# Fitting a nanobody to a loop and an acidic helix

A tyrosine in a surface loop is the only aromatic residue at this site, beside a helix rich in glutamate. The target is a bacterial proline-tRNA ligase class II C-terminal domain-containing protein, and the binder is a nanobody. Every structure and every verdict on binding here comes from prediction, not measurement.

Target sequence: MPERLDAFQAQLLEDAIARREQNSYRGVETIGELAEILDGSGGYVYTGWSGDPAVEERIKEETKGTLRCIPGEEFRSAEAPTKCIGGEGDATMEVVWARAY

Starting nanobody: QVQLVESGGGLVQAGGSLRLSCGASGTVDSINLMGWYRQASGKQRELVASIARYGKTEYADSVKGRFTISRDNAKNTVYLQMNSLKPEDTAVYYCKAFTPTIGSVTHYWGQGTQVTVSS

Modelled complex:
């Protein structure tokens, strides 16, 4: 019966979500803090972003981090960030930063 | 948990110098970044300087060349040497520590110390 297969697939998804959250950082306020995470353990850093490409370029230049995605509902922060990373302006979205290497 | 205790604030004439200290206690091995922020009356709190565990620094443009941040990892203490002080540097100075943990980050703040620069 496919019920046993469905339960196995649900467990695989739950395991993947848990593994991703173990590498995720939320509540980061500054580009310097983002840099410290990426220079240290690495992982996925969730921040607010205004959509301004200048901020994205600053992050790339200062941290080597790149914008990876807008997180799906299952990964979004429980409290949506209100400020753009870097301190200037309001966030219009939550995004994920990571380093390729 | 981390506690931050600031010292070294005060009143000084323009052109003078002060040295701020901030000692960290508690679970200090987890602190990655320490720094100084300041808030003048009616203004937003702004970064002054920060220093990573291994020495990388950042300074606000307004203080470059005049302020030097340093860190003694053995004492878990961060220092801000403030030279050539100007009235515009008058503010409450706050020590901040940043500790990333899985799933979250933690920011610790000191109580603040007043620096007043008279003309």
């Amino acid at each position: 019966m496919p019920e046993r297969l469905d339960a196995f697939q649900a467990q695989l998804l739950e395991d993947a979500i848990a593994r991703r959250e173990q590498n995720s950082y939320r509540g980061v306020e500054t580009i310097g803090e983002l840099a410290e995470i990426l220079d240290g353990s690495g992982g996925y850093v969730y921040t607010g972003w205004s959509g301004d490409p200048a901020v994205e370029e600053r992050i790339k230049e200062e941290t080597k981090g790149t914008l990876r995605c807008i997180p799906g509902e299952e990964f979004r922060s429980a409290e949506a960030p209100t400020k753009c990373i870097g301190g200037e302006g309001d966030a219009t979205m939550e995004v994920v930063w990571a380093r390729a290497y | 948990q981390v506690q931050l205790v600031e010292s070294g604030g005060g009143l000084v004439q323009a052109g003078g110098s002060l040295r701020l200290s901030c000692g960290a206690s508690g679970t200090v091995d987890s602190i990655n970044l320490m720094g100084w922020y300041r808030q003048a009356s009616g203004k937003q709190r702004e970064l002054v300087a920060s220093i990573a565990r291994y020495g990388k620094t950042e300074y606000a443009d307004s203080v470059k060349g005049r302020f030097t941040i340093s860190r003694d990892n053995a004492k878990n203490t961060v220092y801000l040497q403030m030279n050539s002080l100007k009235p515009e540097d008058t503010a409450v100075y706050y020590c901040k520590a940043f500790t990333p943990t899985i799933g979250s980050v933690t920011h610790y703040w000191g109580q603040g110390t007043q620096v007043t620069v008279s003309s």

Residues are numbered sequentially along each chain, without an antibody scheme. Each round mutates the working design, the best nanobody so far, and is compared with it.

## Around the acidic helix

What does Ala52Asn do in CDR2, where the alanine only grazes target Glu36? It is predicted to be beneficial and enters the working design. Asn52 hydrogen-bonds to Glu36, probably because its amide can reach a carboxylate that a methyl group cannot satisfy. The nanobody framework gains contacts with target Thr30 and Lys83, while CDR3 gives up some on the tyrosine's loop.

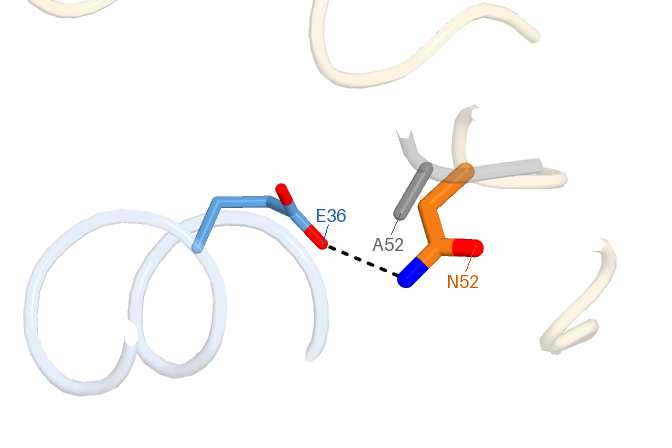
Ala52Asn beside target Glu36, with the old side chain gray, the new one orange and the target blue. In every panel, a dashed line is a polar contact in that particular model; the description keeps to bonds found in a majority of the models.

How do Lys96Ser, Val105Glu and His107Tyr fare together in CDR3? The lysine forms salt bridges with target Glu29 and Glu33, the valine rests on Tyr25, and the histidine hydrogen-bonds to the Gly27 backbone. The set is predicted to be strongly deleterious, and no reliable pose emerges. Removing a positive charge and adding a negative one plausibly suits this acidic surface poorly.

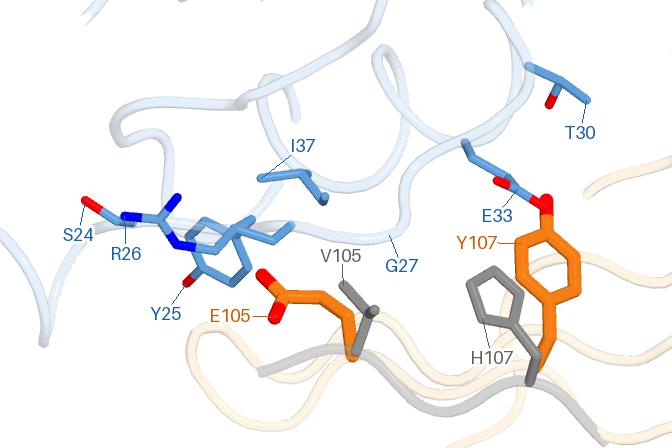
Val105Glu and His107Tyr, laid onto the earlier pose, near target Tyr25, Gly27 and Glu33.

Phe98 lies against target Glu33 and Ile37, and Thr101 brushes Tyr25, so what follows from Phe98Trp with Thr101Ser? The predicted effect is sharply deleterious. Trp98 keeps those partners and adds Glu36, and Ser101 still brushes Tyr25, but nanobody Leu33, Arg45 and Pro100 each lose contact. The larger ring may displace its neighbours, though the serine could also contribute.

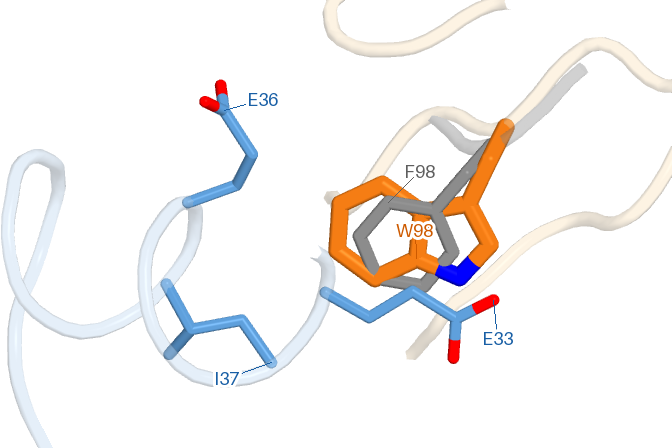
Phe98Trp with target Glu33, Glu36 and Ile37.

What about Leu33Lys, Ser104Tyr and His107Asn? The CDR1 leucine covers target Gly32, Glu33 and Glu36, the serine skims Ser24 and Tyr25, and the histidine bonds to the Gly27 backbone. Together they are predicted to be highly deleterious, leaving the pose uncertain. Even an acidic helix has nonpolar surface, which leucine may cover better than lysine, but no mutation is isolated here.

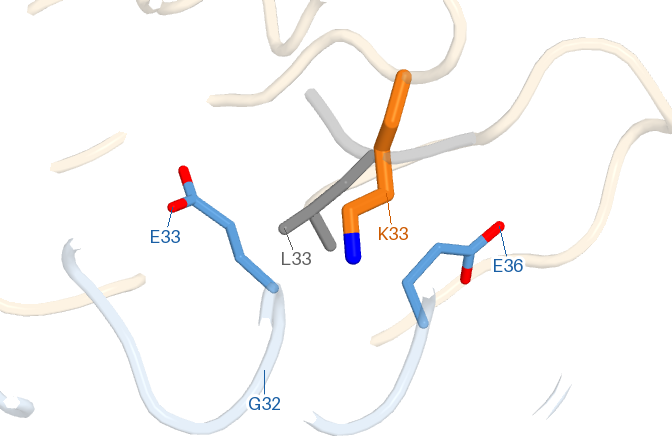
Leu33Lys with target Gly32, Glu33 and Glu36.

Asn52 bonds to target Glu36, Lys96 pairs with Glu29 and Glu33, and Phe98 sits on Glu33 and Ile37: what happens with Asn52Thr, Lys96Arg and Phe98Gly? This round is predicted to be severely deleterious, with no dependable placement of the nanobody. Arginine retains the charge, so the missing ring and amide are natural suspects, though the causes cannot be separated.

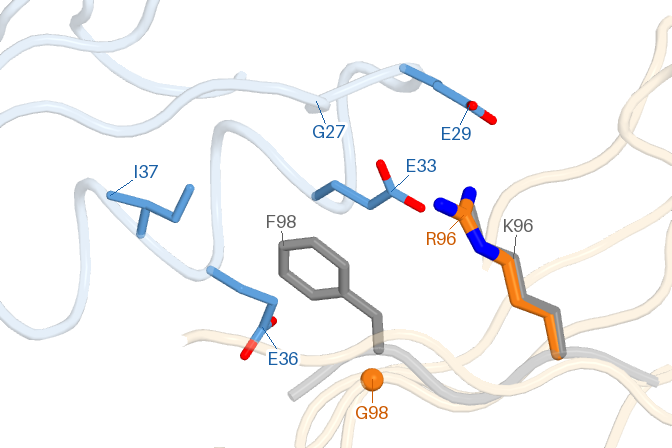
Phe98Gly and Lys96Arg, laid onto the earlier pose, near target Glu29, Glu33 and Ile37.

## Between the loop and the helices

How does Val105Pro affect the spot where valine meets target Tyr25? It is predicted to be deleterious. Pro105 touches Tyr25 and Arg26, and nanobody Gly103 gains backbone hydrogen bonds, yet nanobody Arg45, Leu47 and Glu58 lose contacts with target Lys83, Thr30 and Gly32, respectively. A stiffer CDR3 may shift the whole nanobody.

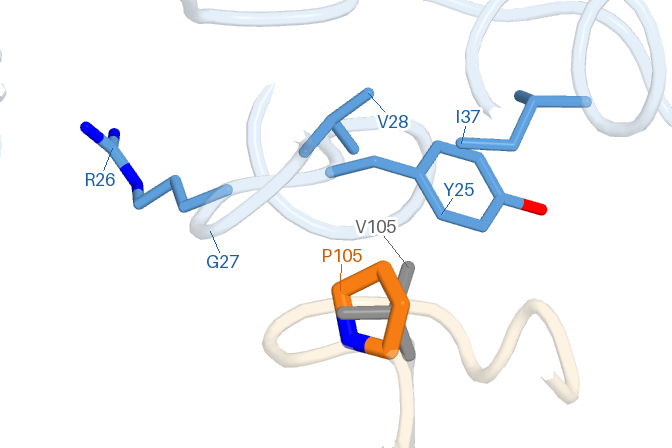
Val105Pro with target Tyr25, Arg26 and Gly27.

What comes of Glu58Gln with Val105His? The nanobody's glutamate bonds to the target's Gly32 backbone and forms a salt bridge with target Arg58, while the valine leans on Tyr25. A strongly deleterious effect is predicted, and no trustworthy pose is found. Glutamine cannot form that salt bridge, which may matter, although the histidine could be responsible too.

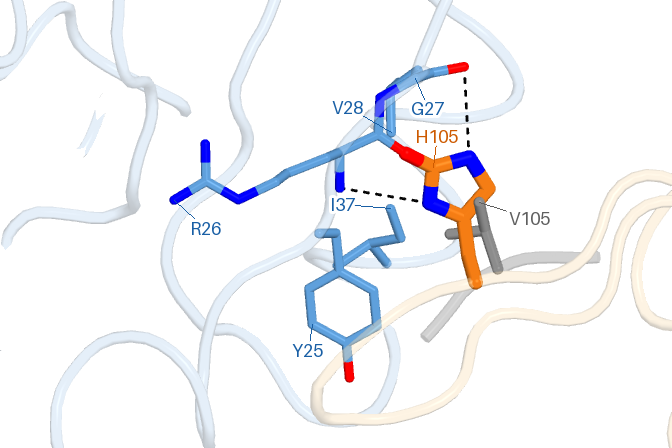
Val105His with target Tyr25, Arg26 and Gly27.

What does Phe98Ser do alone, replacing the ring that lies on target Glu33 and Ile37? It is predicted to be very deleterious, with no convincing pose. A small polar side chain probably leaves Ile37 and the aliphatic stem of Glu33 uncovered. This single mutation points to Phe98 as an anchor.

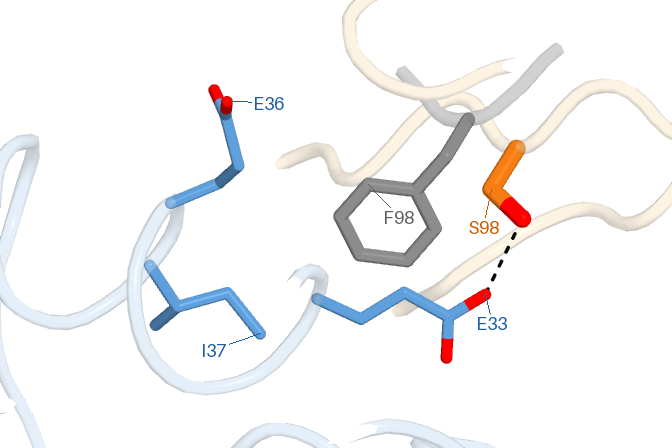
Phe98Ser with target Glu33, Glu36 and Ile37.

Lys56 hardly reaches target Glu62, and Ile102 only skims Gln22 and Tyr25, so how do Lys56Arg and Ile102Arg compare? The pair is predicted to be beneficial, and both join the working design. Arg56 bonds to the target's Gly32 backbone and forms a salt bridge with Glu36, while Arg102 stays peripheral. The reach of the guanidinium at 56 is a plausible explanation, though extra positive charge at 102 may also help.

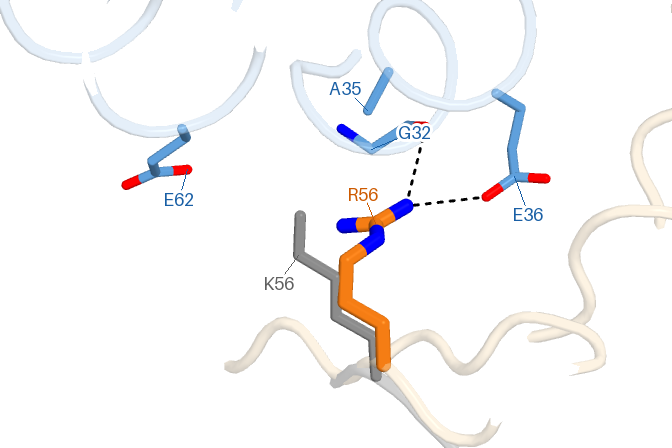
Lys56Arg with target Gly32, Glu36 and Glu62.

## CDR3 along the tyrosine's loop

What is the effect of His107Asn alone, given the histidine's hydrogen bond to the target's Gly27 backbone? The prediction is neutral, and the working design is unchanged. Asn107 only grazes target Glu33, and nanobody Val105 slips off Gly27, while Arg56 gains a salt bridge with target Asp39. The histidine's bond seems dispensable or compensated.

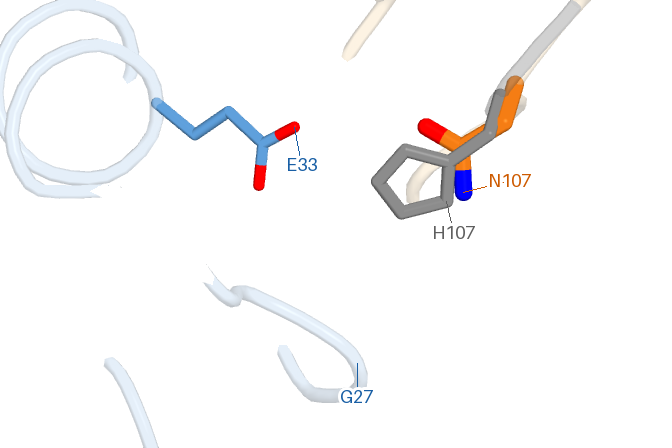
His107Asn with target Gly27 and Glu33.

And Val105Tyr, where the valine now touches target Tyr25 and Gly27? This mutation is predicted to be neutral and is not kept. Tyr105 hydrogen-bonds to the backbone of target Arg26 and Gly27, but nanobody His107 loses its bond to Gly27 and Gly103 its bond to Gln22. Gains and losses may cancel.

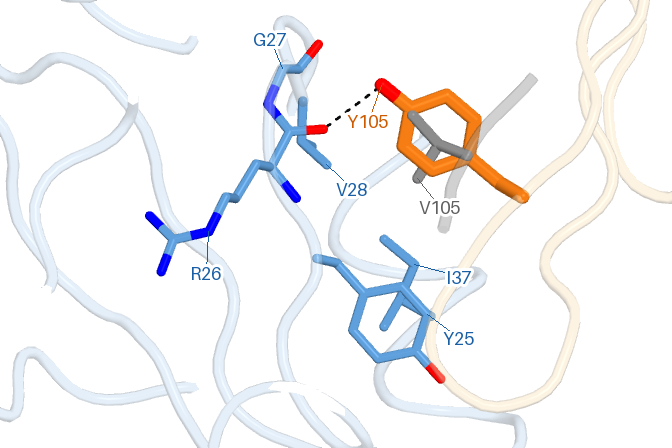
Val105Tyr with target Tyr25, Arg26 and Gly27.

How do Lys96Asn and Gly103Phe fare, when the lysine pairs with target Glu33 and the glycine's backbone bonds to Gln22 and Tyr25? They are predicted to be deleterious. Asn96 makes no lasting contact, and Phe103 lies against target Glu21 and Gln22 without the glycine's bonds. Nanobody Tyr37 and His107 now bond to Glu33, apparently too little to offset the lost salt bridge, the altered loop contacts, or both.

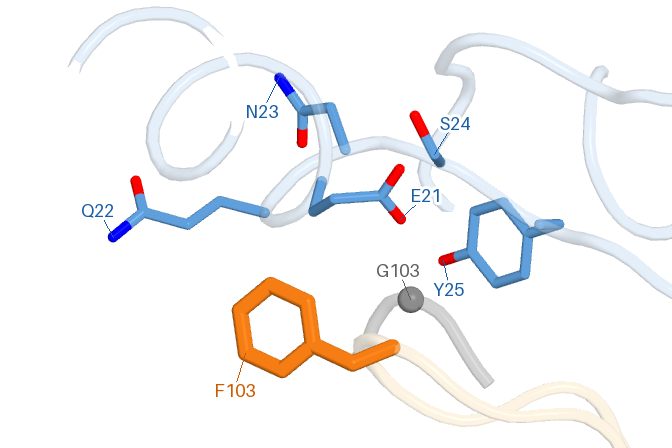
Gly103Phe with target Glu21, Gln22 and Tyr25.

What happens when Val28Thr, Val105Tyr and His107Asn come together? Nanobody Val28 has no stable target contact, Val105 touches target Tyr25 and Gly27, and His107 bonds to the Gly27 backbone. The combination is predicted to be beneficial, and all three are carried forward.

Tyr105 bonds to the backbone of target Arg26 and Gly27 and also packs against Arg26 and the target's Val28. Nanobody Thr101 gains a backbone bond to Tyr25, and Arg102 reaches Ser41. Asn107 only brushes Glu33, and Thr28 still lacks a steady partner. Since the mutations at 105 and 107 are each neutral alone, the smaller asparagine may let the tyrosine settle, although an indirect effect of Thr28 remains possible.

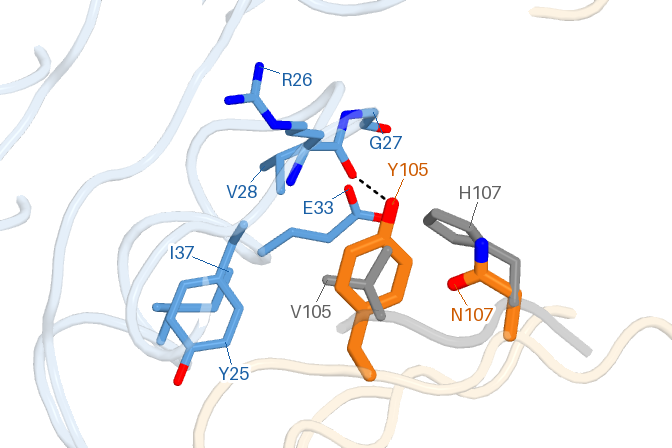
Val105Tyr and His107Asn with target Arg26, Gly27, Val28 and Glu33.

Tyr105 now bonds to the target's Arg26 and Gly27 backbone and rests on Arg26 and Val28, so what does Tyr105Met do? The change is predicted to be deleterious. Met105 retains only the packing on target Val28. Lacking a ring and a hydroxyl, it probably cannot combine packing with hydrogen bonding.

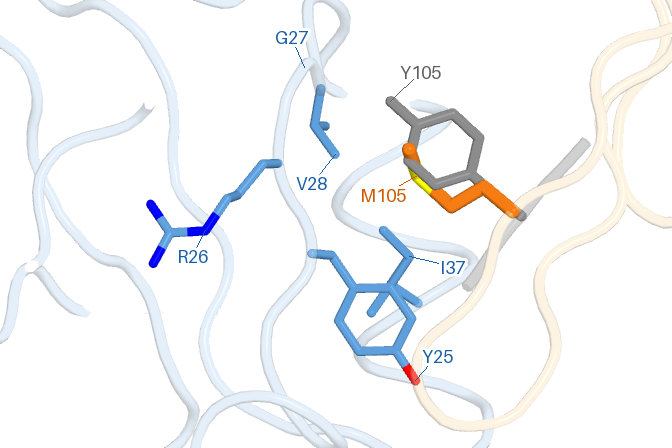
Tyr105Met with target Arg26, Gly27 and Val28.

What of Gly103Phe, Tyr105Phe and Asn107Tyr? The glycine's backbone bonds to target Tyr25, the tyrosine holds Arg26 through Val28, and the asparagine skims Glu33. The trio is predicted to be strongly deleterious. Phe103 touches target Gln22, Phe105 touches only Arg26, and Tyr107 finds no steady partner. The lost hydrogen bonds at 103 and 105 may both contribute.

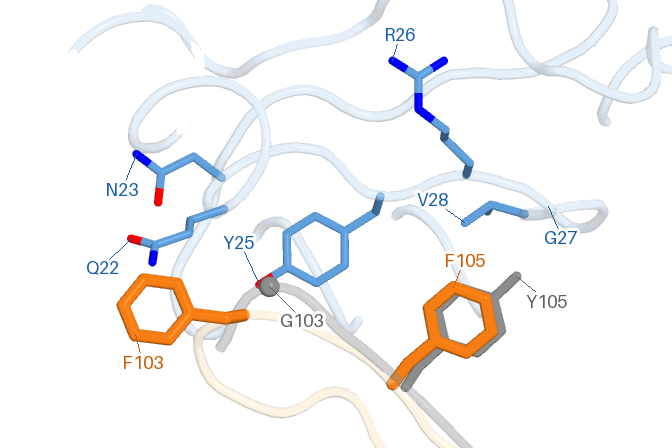
Tyr105Phe and Gly103Phe with target Gln22, Tyr25 and Arg26.

How does Tyr105Glu compare with the tyrosine's packing and backbone bonds along target Arg26 through Val28? Its predicted effect is severely deleterious. Glu105 only grazes Tyr25, Arg26 and Gly27, forming no salt bridge with the arginine, and nanobody Arg102 leaves Ser41. A carboxylate cannot donate hydrogen bonds to backbone carbonyls, and the acidic surroundings may repel it.

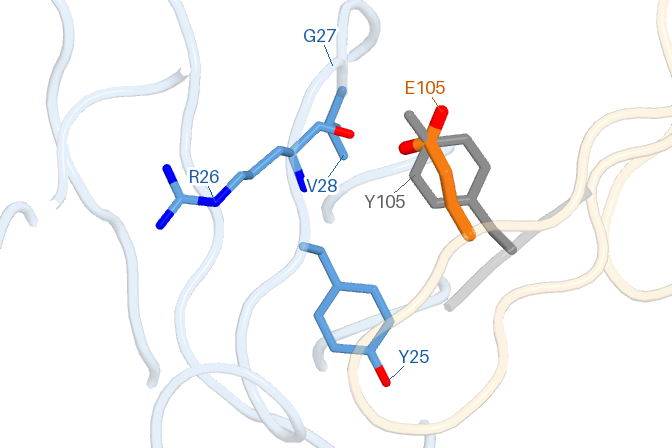
Tyr105Glu with target Tyr25, Arg26 and Gly27.

## The whole interface

The best design carries Val28Thr, Ala52Asn, Lys56Arg, Ile102Arg, Val105Tyr and His107Asn. It is predicted to bind far better than the starting nanobody, with a confidently modelled interface.

Final nanobody: QVQLVESGGGLVQAGGSLRLSCGASGTTDSINLMGWYRQASGKQRELVASINRYGRTEYADSVKGRFTISRDNAKNTVYLQMNSLKPEDTAVYYCKAFTPTRGSYTNYWGQGTQVTVSS

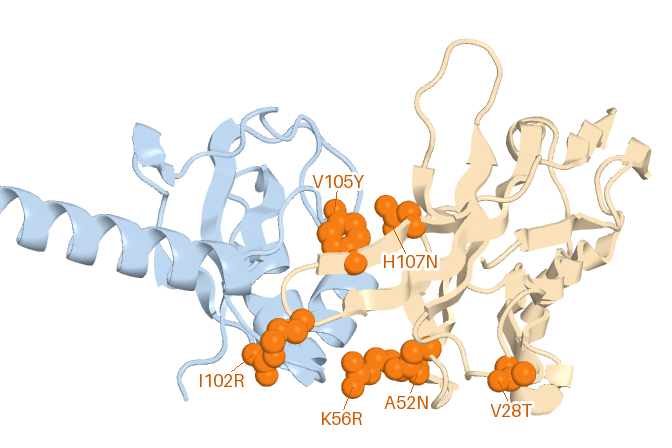
The final complex, with the target pale blue, the nanobody pale orange and the side chains changed from the start as orange spheres.

On the target's acidic helix, the predictions favor nonpolar packing surrounded by hydrogen-bond donors and positive charges. Nanobody Phe98 and Leu33 supply the packing, Asn52 bonds to target Glu36, Lys96 pairs with Glu33, and Arg56 ends up paired with Asp39. Nanobody Glu58 meets target Arg58, and framework Arg45 pairs with Glu29. The evidence is firmest for Phe98 and Asn52, the positions here tested singly.

Along the target's loop, the predictions favor backbone hydrogen bonds to Tyr25 from nanobody Thr101 and Gly103, and a tyrosine at 105 that both packs and bonds, accompanied by Asn107 and Thr28. They disfavor serine at 98 and proline, methionine or glutamate at 105. More tentatively, because these changes come only in combinations, they argue against tryptophan at 98, lysine at 33, a bulky residue at 103, and removing the charge at 58 or 96.